Biochemist: The surface our binder covers is a largely hydrophobic helical face, flanked by loops, on the Paenibacillus JAMM-motif protein annotated as proteasome lid subunit RPN8/RPN11.

The target: MTTFACISIRQSVLRQLQHYCCDKLPLESCGLLFGAQAVAGEAAGTPLITRFVPIDNIAEDPKRRFVMQPQQLISALYNQTRGGDDGDALLGIAHAHPAGAAVPSREDLASLWHTLPSHWILSAAGHQEGSPPQLRAYRYSREGGDVIAQPLVIRIVPGT

The starting 64-residue minibinder, our incumbent until something beats it: MSKQFKNLKEFEEDLKKVKKDFKKLLEKVKGKKSMKKQIKKVKKAVLEQYEEEKEMLEKELKRR

Modelled complex:
């Protein structure tokens, strides 16, 4: 069991992610997504994002690129180790496109972040016109030497 | 924005610290096979980003 078409996120985590990304405009924001992995053979079969850890973007050109601040990133992974093995897997990364669509850039597709289970992109392209941010999630796969982004259906889990 | 690198020496010193911190983290998870594998993937992604940032820094320094 390795392929999934849907990914779930708690509503509170989704709101946190959107708020953080909008607060950082016009810079690309970024961070880590943790939660519960899908269990093989279960009918739900859907990973669930339960925690977003925002990470400062230290890229040389932070309006167009993201580079996660490594001390904050390492601290987040260290905190994961204290929670035990079972309930808190790294399920992906998230980053914002301040002006672009919620579509992976060439640079996003070339990065080694594609080896993580999911990649979330939040577009703020309509923000100045009052449009809500658009959020898409992807799973990357390698086909014939190319990395292909496959869209994931996002399910929002209400409450808690 | 906490730090932007002023020169390649500052960049290389920060990279050295990043590698050291990952080494310490990997020692912490030595007996946790799944988590160790995950952290190694993250380390590779971070180091690749640093190599790309080095290239951009080199271009920026030449433009000055």
């Amino acid at each position: 069991m390795t392929t999934f078409a849907c990914i779930s996120i708690r509503q509170s985590v989704l709101r946190q992610l959107q708020h953080y990304c909008c607060d950082k405009l016009p810079l690309e924001s970024c961070g880590l997504l943790f939660g519960a992995q899908a269990v093989a053979g279960e009918a739900a079969g859907t990973p669930l994002i339960t925690r977003f850890v925002p990470i400062d973007n230290i890229a040389e050109d932070p309006k167009r690129r993201f580079v996660m601040q490594p001390q904050q990133l390492i601290s987040a992974l260290y905190n994961q180790t204290r929670g035990g093995d079972d309930g808190d897997a790294l399920l992906g990364i998230a980053h914002a496109h301040p002006a672009g669509a919620a579509v992976p850039s060439r640079e996003d597709l070339a990065s080694l972040w594609h080896t993580l289970p999911s990649h979330w992109i939040l577009s703020a392209a309509g923000h100045q016109e009052g449009s809500p941010p658009q959020l898409r999630a992807y799973r990357y796969s390698r086909e014939g030497g190319d990395v292909i982004a496959q869209p994931l259906v996002i399910r929002i889990v209400p409450g808690t | 924005m906490s730090k932007q690198f002023k020169n390649l020496k500052e960049f290389e010193e920060d990279l050295k610290k990043v590698k050291k911190d990952f080494k310490k983290l990997l020692e912490k998870v030595k007996g946790k096979k799944s988590m160790k594998k995950q952290i190694k993937k993250v380390k590779k992604a971070v180091l690749e980003q640093y190599e790309e940032e080095k290239e951009m820094l080199e271009k920026e320094l030449k433009r000055r």

Structural biologist: All the structures and binding effects we discuss are computed, not measured.

Biochemist: Will the target be bound less tightly after the binder mutations D14S, V42I and A45V?

Structural biologist: No, about as tightly, by prediction. In the binder's second helix, I42 still meets target L73, L77 and W113, and V45 meets target L112 and W113, so slightly larger hydrophobes seem tolerated. S14 loses only a glancing contact. The incumbent stays.

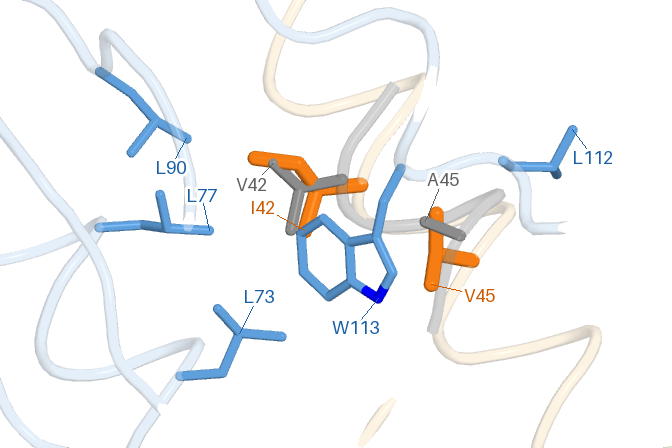
V42I and A45V, old side chains gray and new orange, with target L73, L77, L112 and W113 in blue. In every panel, a dashed line is a polar contact in that particular model; some don't hold up in repeat predictions, and the text doesn't count them.

Biochemist: Is binding gained or reduced with K3E, Q38T and E53D?

Structural biologist: Reduced, in the prediction. The shorter D53 keeps the salt bridge to target R65 but loses packing on A59 and V67 and a hydrogen bond to E60's backbone, which may explain it. T38 still touches target L90, and position 3 stays unengaged.

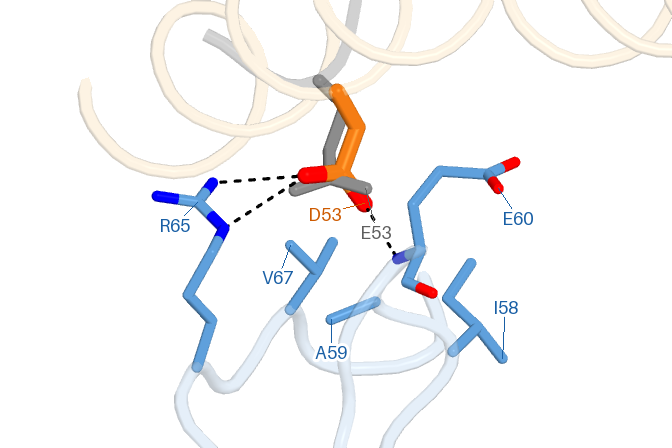
E53D with target A59, E60, R65 and V67.

Biochemist: Is the interaction likely to be reinforced by L25K, V42S and A45K?

Structural biologist: No, it's predicted to be severely undermined, and the mutant cannot be placed reliably. Binder L25, in the first helix, normally covers target L77 and Y78, while V42 and A45 share target W113. Charged and polar replacements probably suit these greasy surfaces poorly.

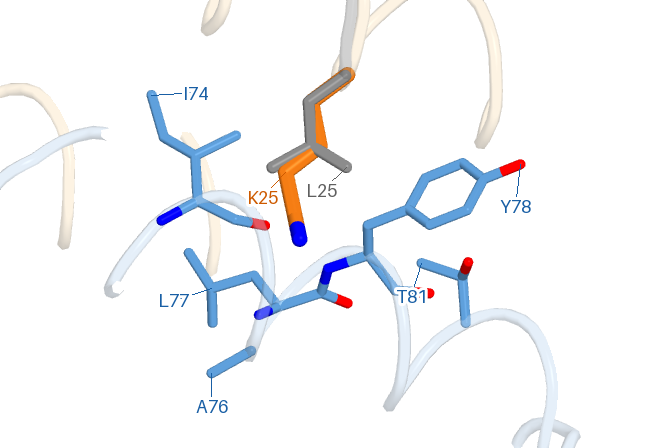
L25K, laid onto the incumbent's pose, with target I74, L77 and Y78.

Biochemist: What's your best estimate: do V29T, A45M and E52A strengthen, weaken or preserve binding?

Structural biologist: They weaken it, by this estimate. A52 cannot form the salt bridge to target R65, and T29 only grazes target T81. M45 retains its partners, but binder V42 loses target W113, perhaps through crowding.

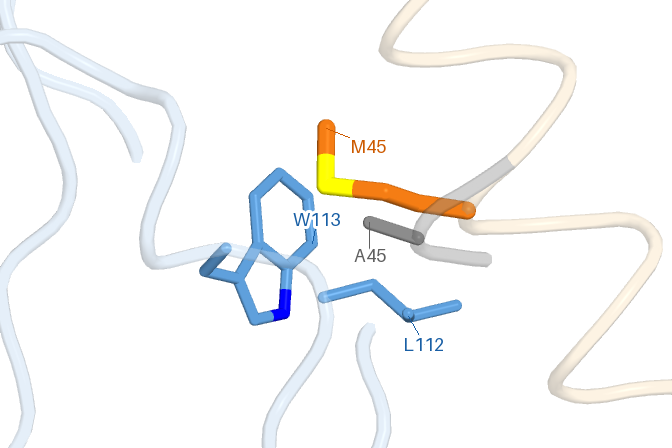
A45M with target L112 and W113.

Biochemist: Imagine the incumbent with only V18F, V42T and E52D. How would its affinity compare?

Structural biologist: Much lower, as modelled. The polar T42 keeps target W113 but gives up L73 and L77 for L116, and the shorter D52 hardly reaches target R65. Those losses seem to outweigh F18's added contact with target I74.

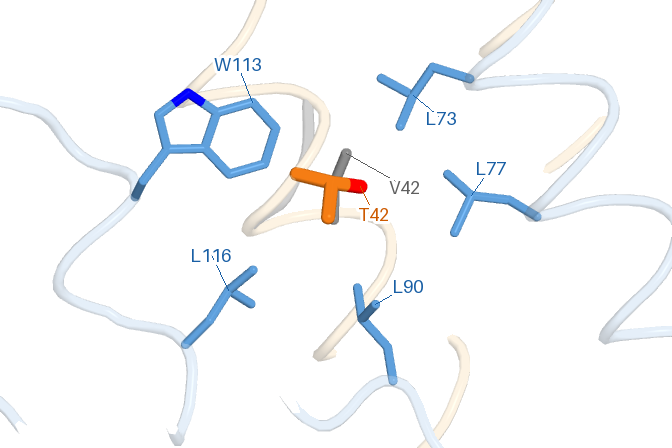
V42T with target L73, L77, W113 and L116.

Biochemist: Will binding be looser after K32N, Q49F and Y50G?

Structural biologist: Yes, far looser by prediction, with no dependable pose. In the incumbent, K32 and Q49 hydrogen-bond to the target backbone at T81 and F66, and Y50 rests on target V67 and P70. Phenylalanine cannot make Q49's bond, and glycine removes a ring and may destabilize the helix.

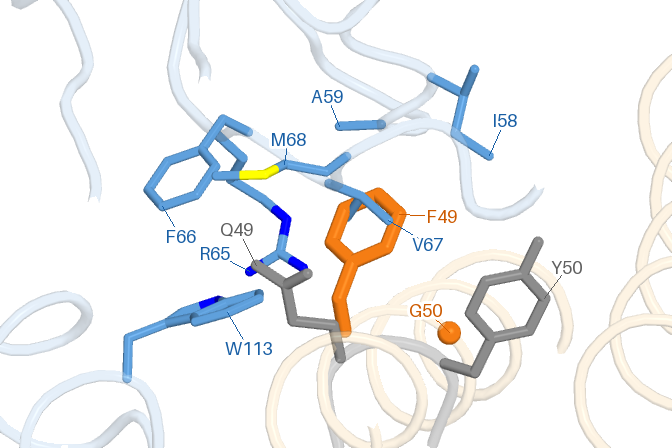
Q49F and Y50G, laid onto the incumbent's pose, with target F66, V67 and W113.

Biochemist: Do we gain or lose binding with K9E, D21E and Q49M?

Structural biologist: We're predicted to lose some. M49 preserves packing against target V67 and W113 but not the hydrogen bond to F66's backbone. That is the likeliest cause, since E21 still meets target I74 and position 9 has no lasting contact.

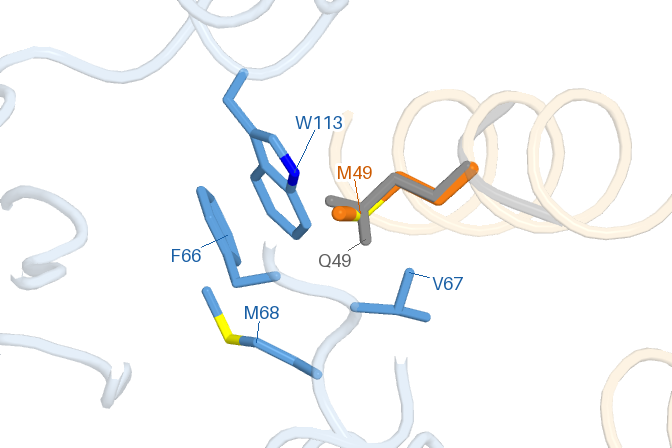
Q49M with target F66, V67 and W113.

Biochemist: Are S2Q, K28I and A45F likely to reinforce the interaction?

Structural biologist: No, they're expected to undermine it badly. Q2 only brushes the target, I28 keeps target Y78, and F45 keeps target L112 and W113. However, neighboring binder V46 loses target L73 and W113, suggesting that the bulky ring props the helix away.

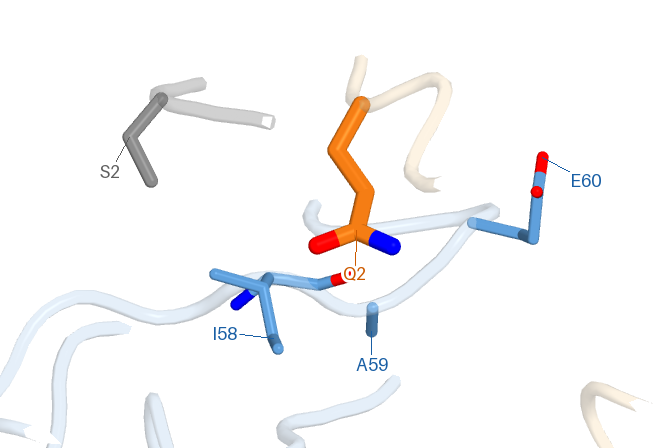
S2Q, with the old binder laid onto the new pose, near target I58, A59 and E60.

Biochemist: What's your estimate for Q38R, V42L and E53N?

Structural biologist: Greatly weakened binding, by this estimate. Without a trustworthy pose, I can only infer why. Arginine may fit poorly against target L90, leucine changes the shape presented to target L73, L77 and W113, and N53 lacks the charge that pairs with target R65.

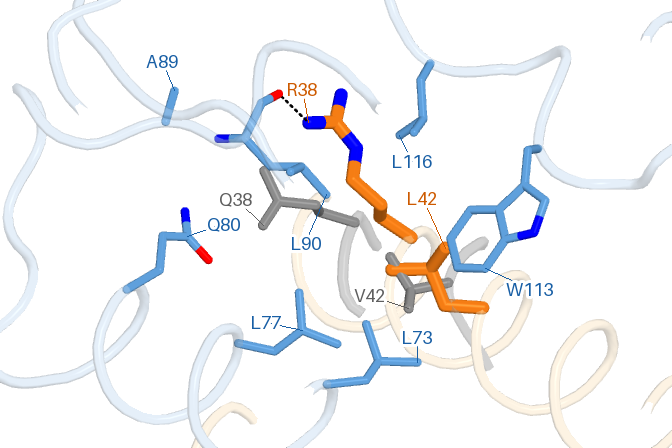
V42L and Q38R with target L73, L77, L90 and W113.

Biochemist: Suppose only K32T, I39L and E52Q differ. How does affinity compare?

Structural biologist: It's predicted to be comparable, so the incumbent stays. T32 loses the hydrogen bond to target T81, and Q52 the salt bridge to target R65. L39 settles onto target L77, possibly compensating, although binder V42 leaves target L73 and L77.

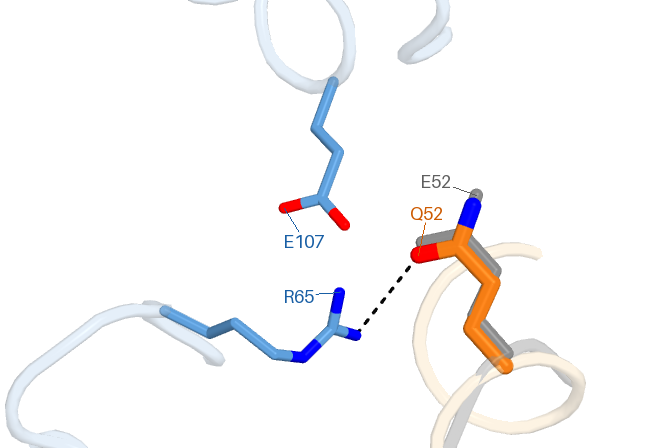
E52Q with target R65 and E107.

Biochemist: Will the target be held less tightly after K44A, A45V and R64Q?

Structural biologist: No, more tightly, by prediction, and this mutant becomes the incumbent. V45 offers target L112 and W113 more hydrophobic surface, and binder V46 shifts from target L73 to P70. Position 44 still skims target L112, and 64 stays free. Valine plausibly helps, but it also appears in an earlier tie, so it cannot take sole credit.

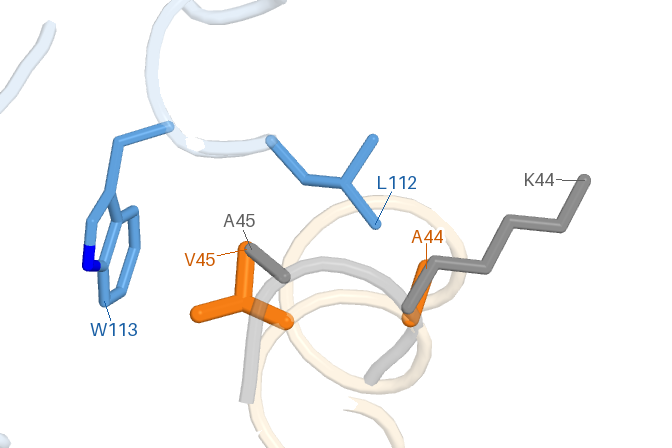
A45V and K44A with target L112 and W113.

Biochemist: On that new incumbent, is binding gained or reduced with M1L, K36R and M56E?

Structural biologist: Neither; predicted binding is about unchanged, and we keep the incumbent. L1 loses packing on target I58, E56 loses a faint touch on target E60, and position 36 remains uninvolved. These contacts appear peripheral.

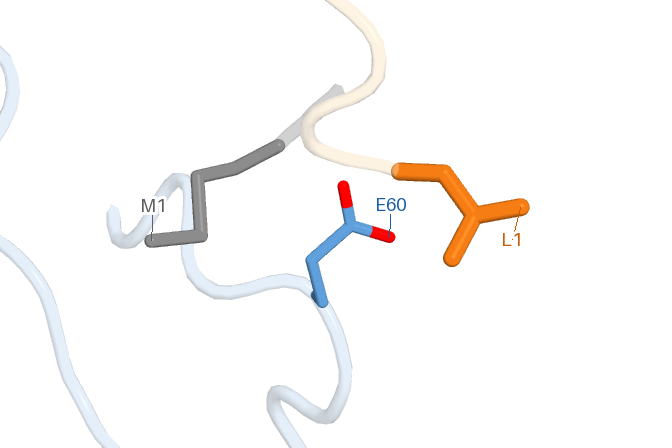
M1L, with the old binder laid onto the new pose, near target E60.

Biochemist: Should L25M, E48D and M56F reinforce the interaction?

Structural biologist: No, they're predicted to undermine it. Like the incumbent's leucine, M25 meets target I74, L77 and Y78. D48 keeps target L112, and F56 loses only that faint touch on target E60. The contacts don't explain this decline.

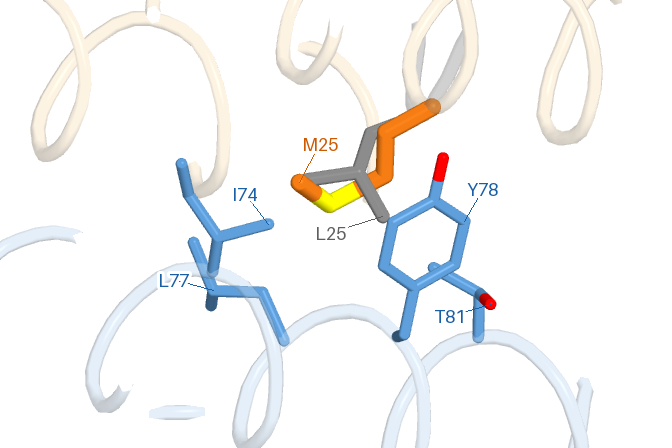
L25M with target I74, L77 and Y78.

Biochemist: Would you estimate that L25I, K28N and Y50M strengthen, weaken or preserve binding?

Structural biologist: They weaken it sharply, as computed. I25 loses target L77, N28 scarcely reaches target Y78, and M50 lets go of target P70. Binder E52's salt bridge disappears too, so the damage probably spans both helices.

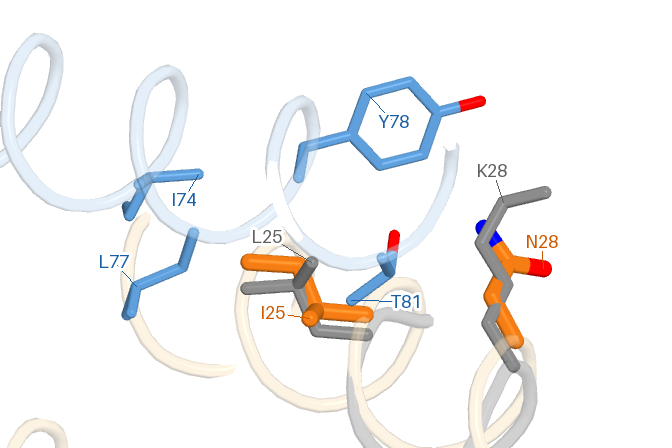
L25I and K28N with target I74, L77 and Y78.

Biochemist: Picture the incumbent with L25G, K32L and Q49R. Where does affinity land?

Structural biologist: Far lower, in the prediction. G25 has no side chain to cover target I74, L77 and Y78, while R49 keeps target V67 but loses the incumbent's hydrogen bond to the target M68 backbone. Both probably matter more than L32 losing a light contact with target G84.

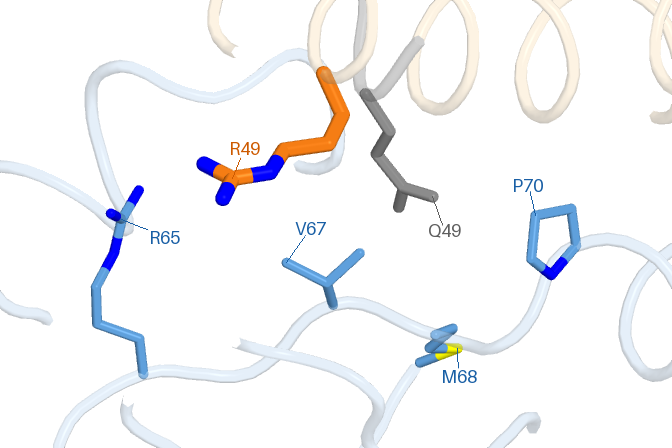
Q49R with target V67 and M68.

Biochemist: Will the grip loosen after L25T, K28Y and V45L?

Structural biologist: Yes, greatly, by prediction, and no reliable pose emerges. Threonine presumably covers target L77 and Y78 poorly, leucine may crowd target L112 and W113, and Y28 brings a rigid ring beside target Y78. Their effects can't be separated.

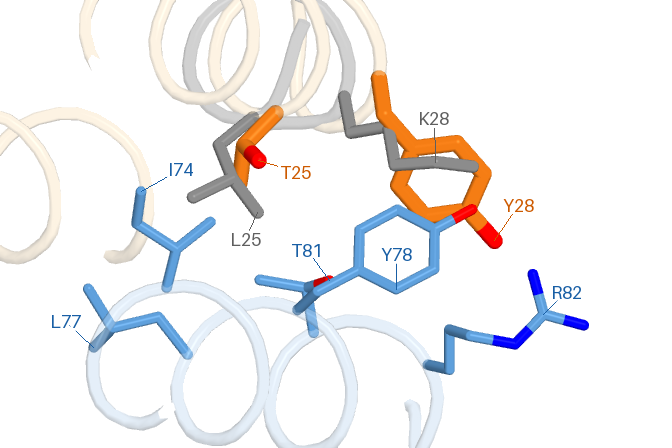
L25T and K28Y with target I74, L77, Y78 and T81.

Biochemist: Is binding gained or reduced with K28R, K32R and E53G?

Structural biologist: Gained, as modelled, making this mutant the incumbent. R28 keeps target Y78 and adds packing and a hydrogen bond to T81, while R32, in the connecting loop, forms a salt bridge with target D85. Arginine's reach and multiple hydrogen-bond donors plausibly suit this polar edge. Binder E53 already lacks steady contacts in the outgoing incumbent, so glycine sacrifices none. Binder M1 and S2 also gain backbone hydrogen bonds to target E60.

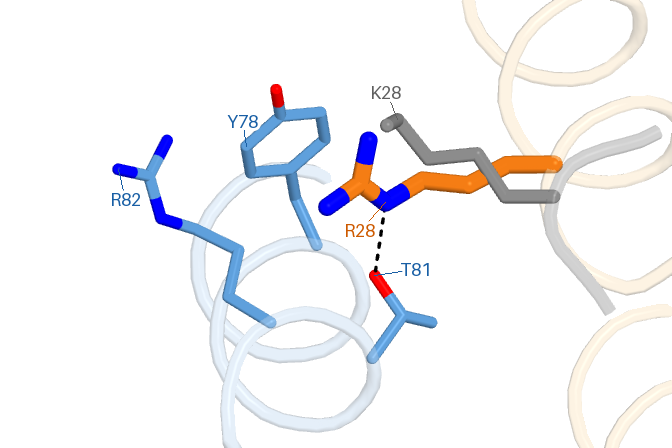
K28R with target Y78, T81 and R82.

Biochemist: Which design is best overall?

Structural biologist: That one, carrying K28R, K32R, K44A, A45V, E53G and R64Q. It is predicted to bind far better than the start.

Its sequence: MSKQFKNLKEFEEDLKKVKKDFKKLLERVKGRKSMKKQIKKVKAVVLEQYEEGKEMLEKELKRQ

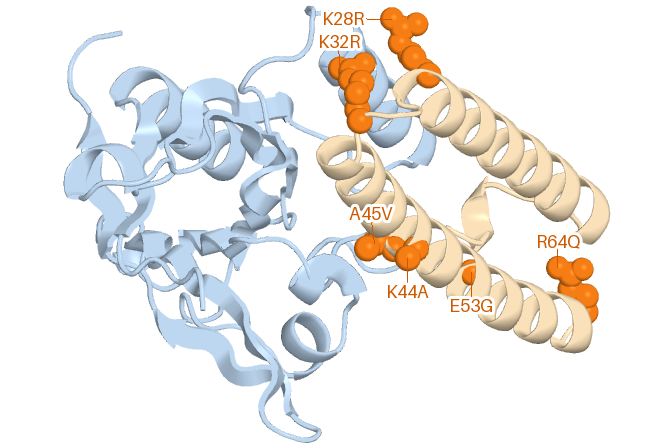
The final complex, target pale blue and binder pale orange, with side chains changed from the start as orange spheres.

Biochemist: So what does this target want from a binder?

Structural biologist: The predictions favor a closely fitted hydrophobic center, though grouped mutations make each preference an inference. That means leucine at binder 25 against target L77 and Y78, valine or isoleucine at 42 against target L73, L77 and W113, compact valine at 45 against target L112 and W113, and tyrosine at 50 on target P70.

Around that center, they favor glutamine at binder 49 for bonding to the target backbone, and arginines at 28 and 32 facing target T81 and D85. Glutamate at 52 pairs with target R65, although one mutant ties without it. They argue against charging, shrinking or reshaping L25, making 42 polar, putting bulk at 45, or giving up Q49's hydrogen bond or Y50's ring.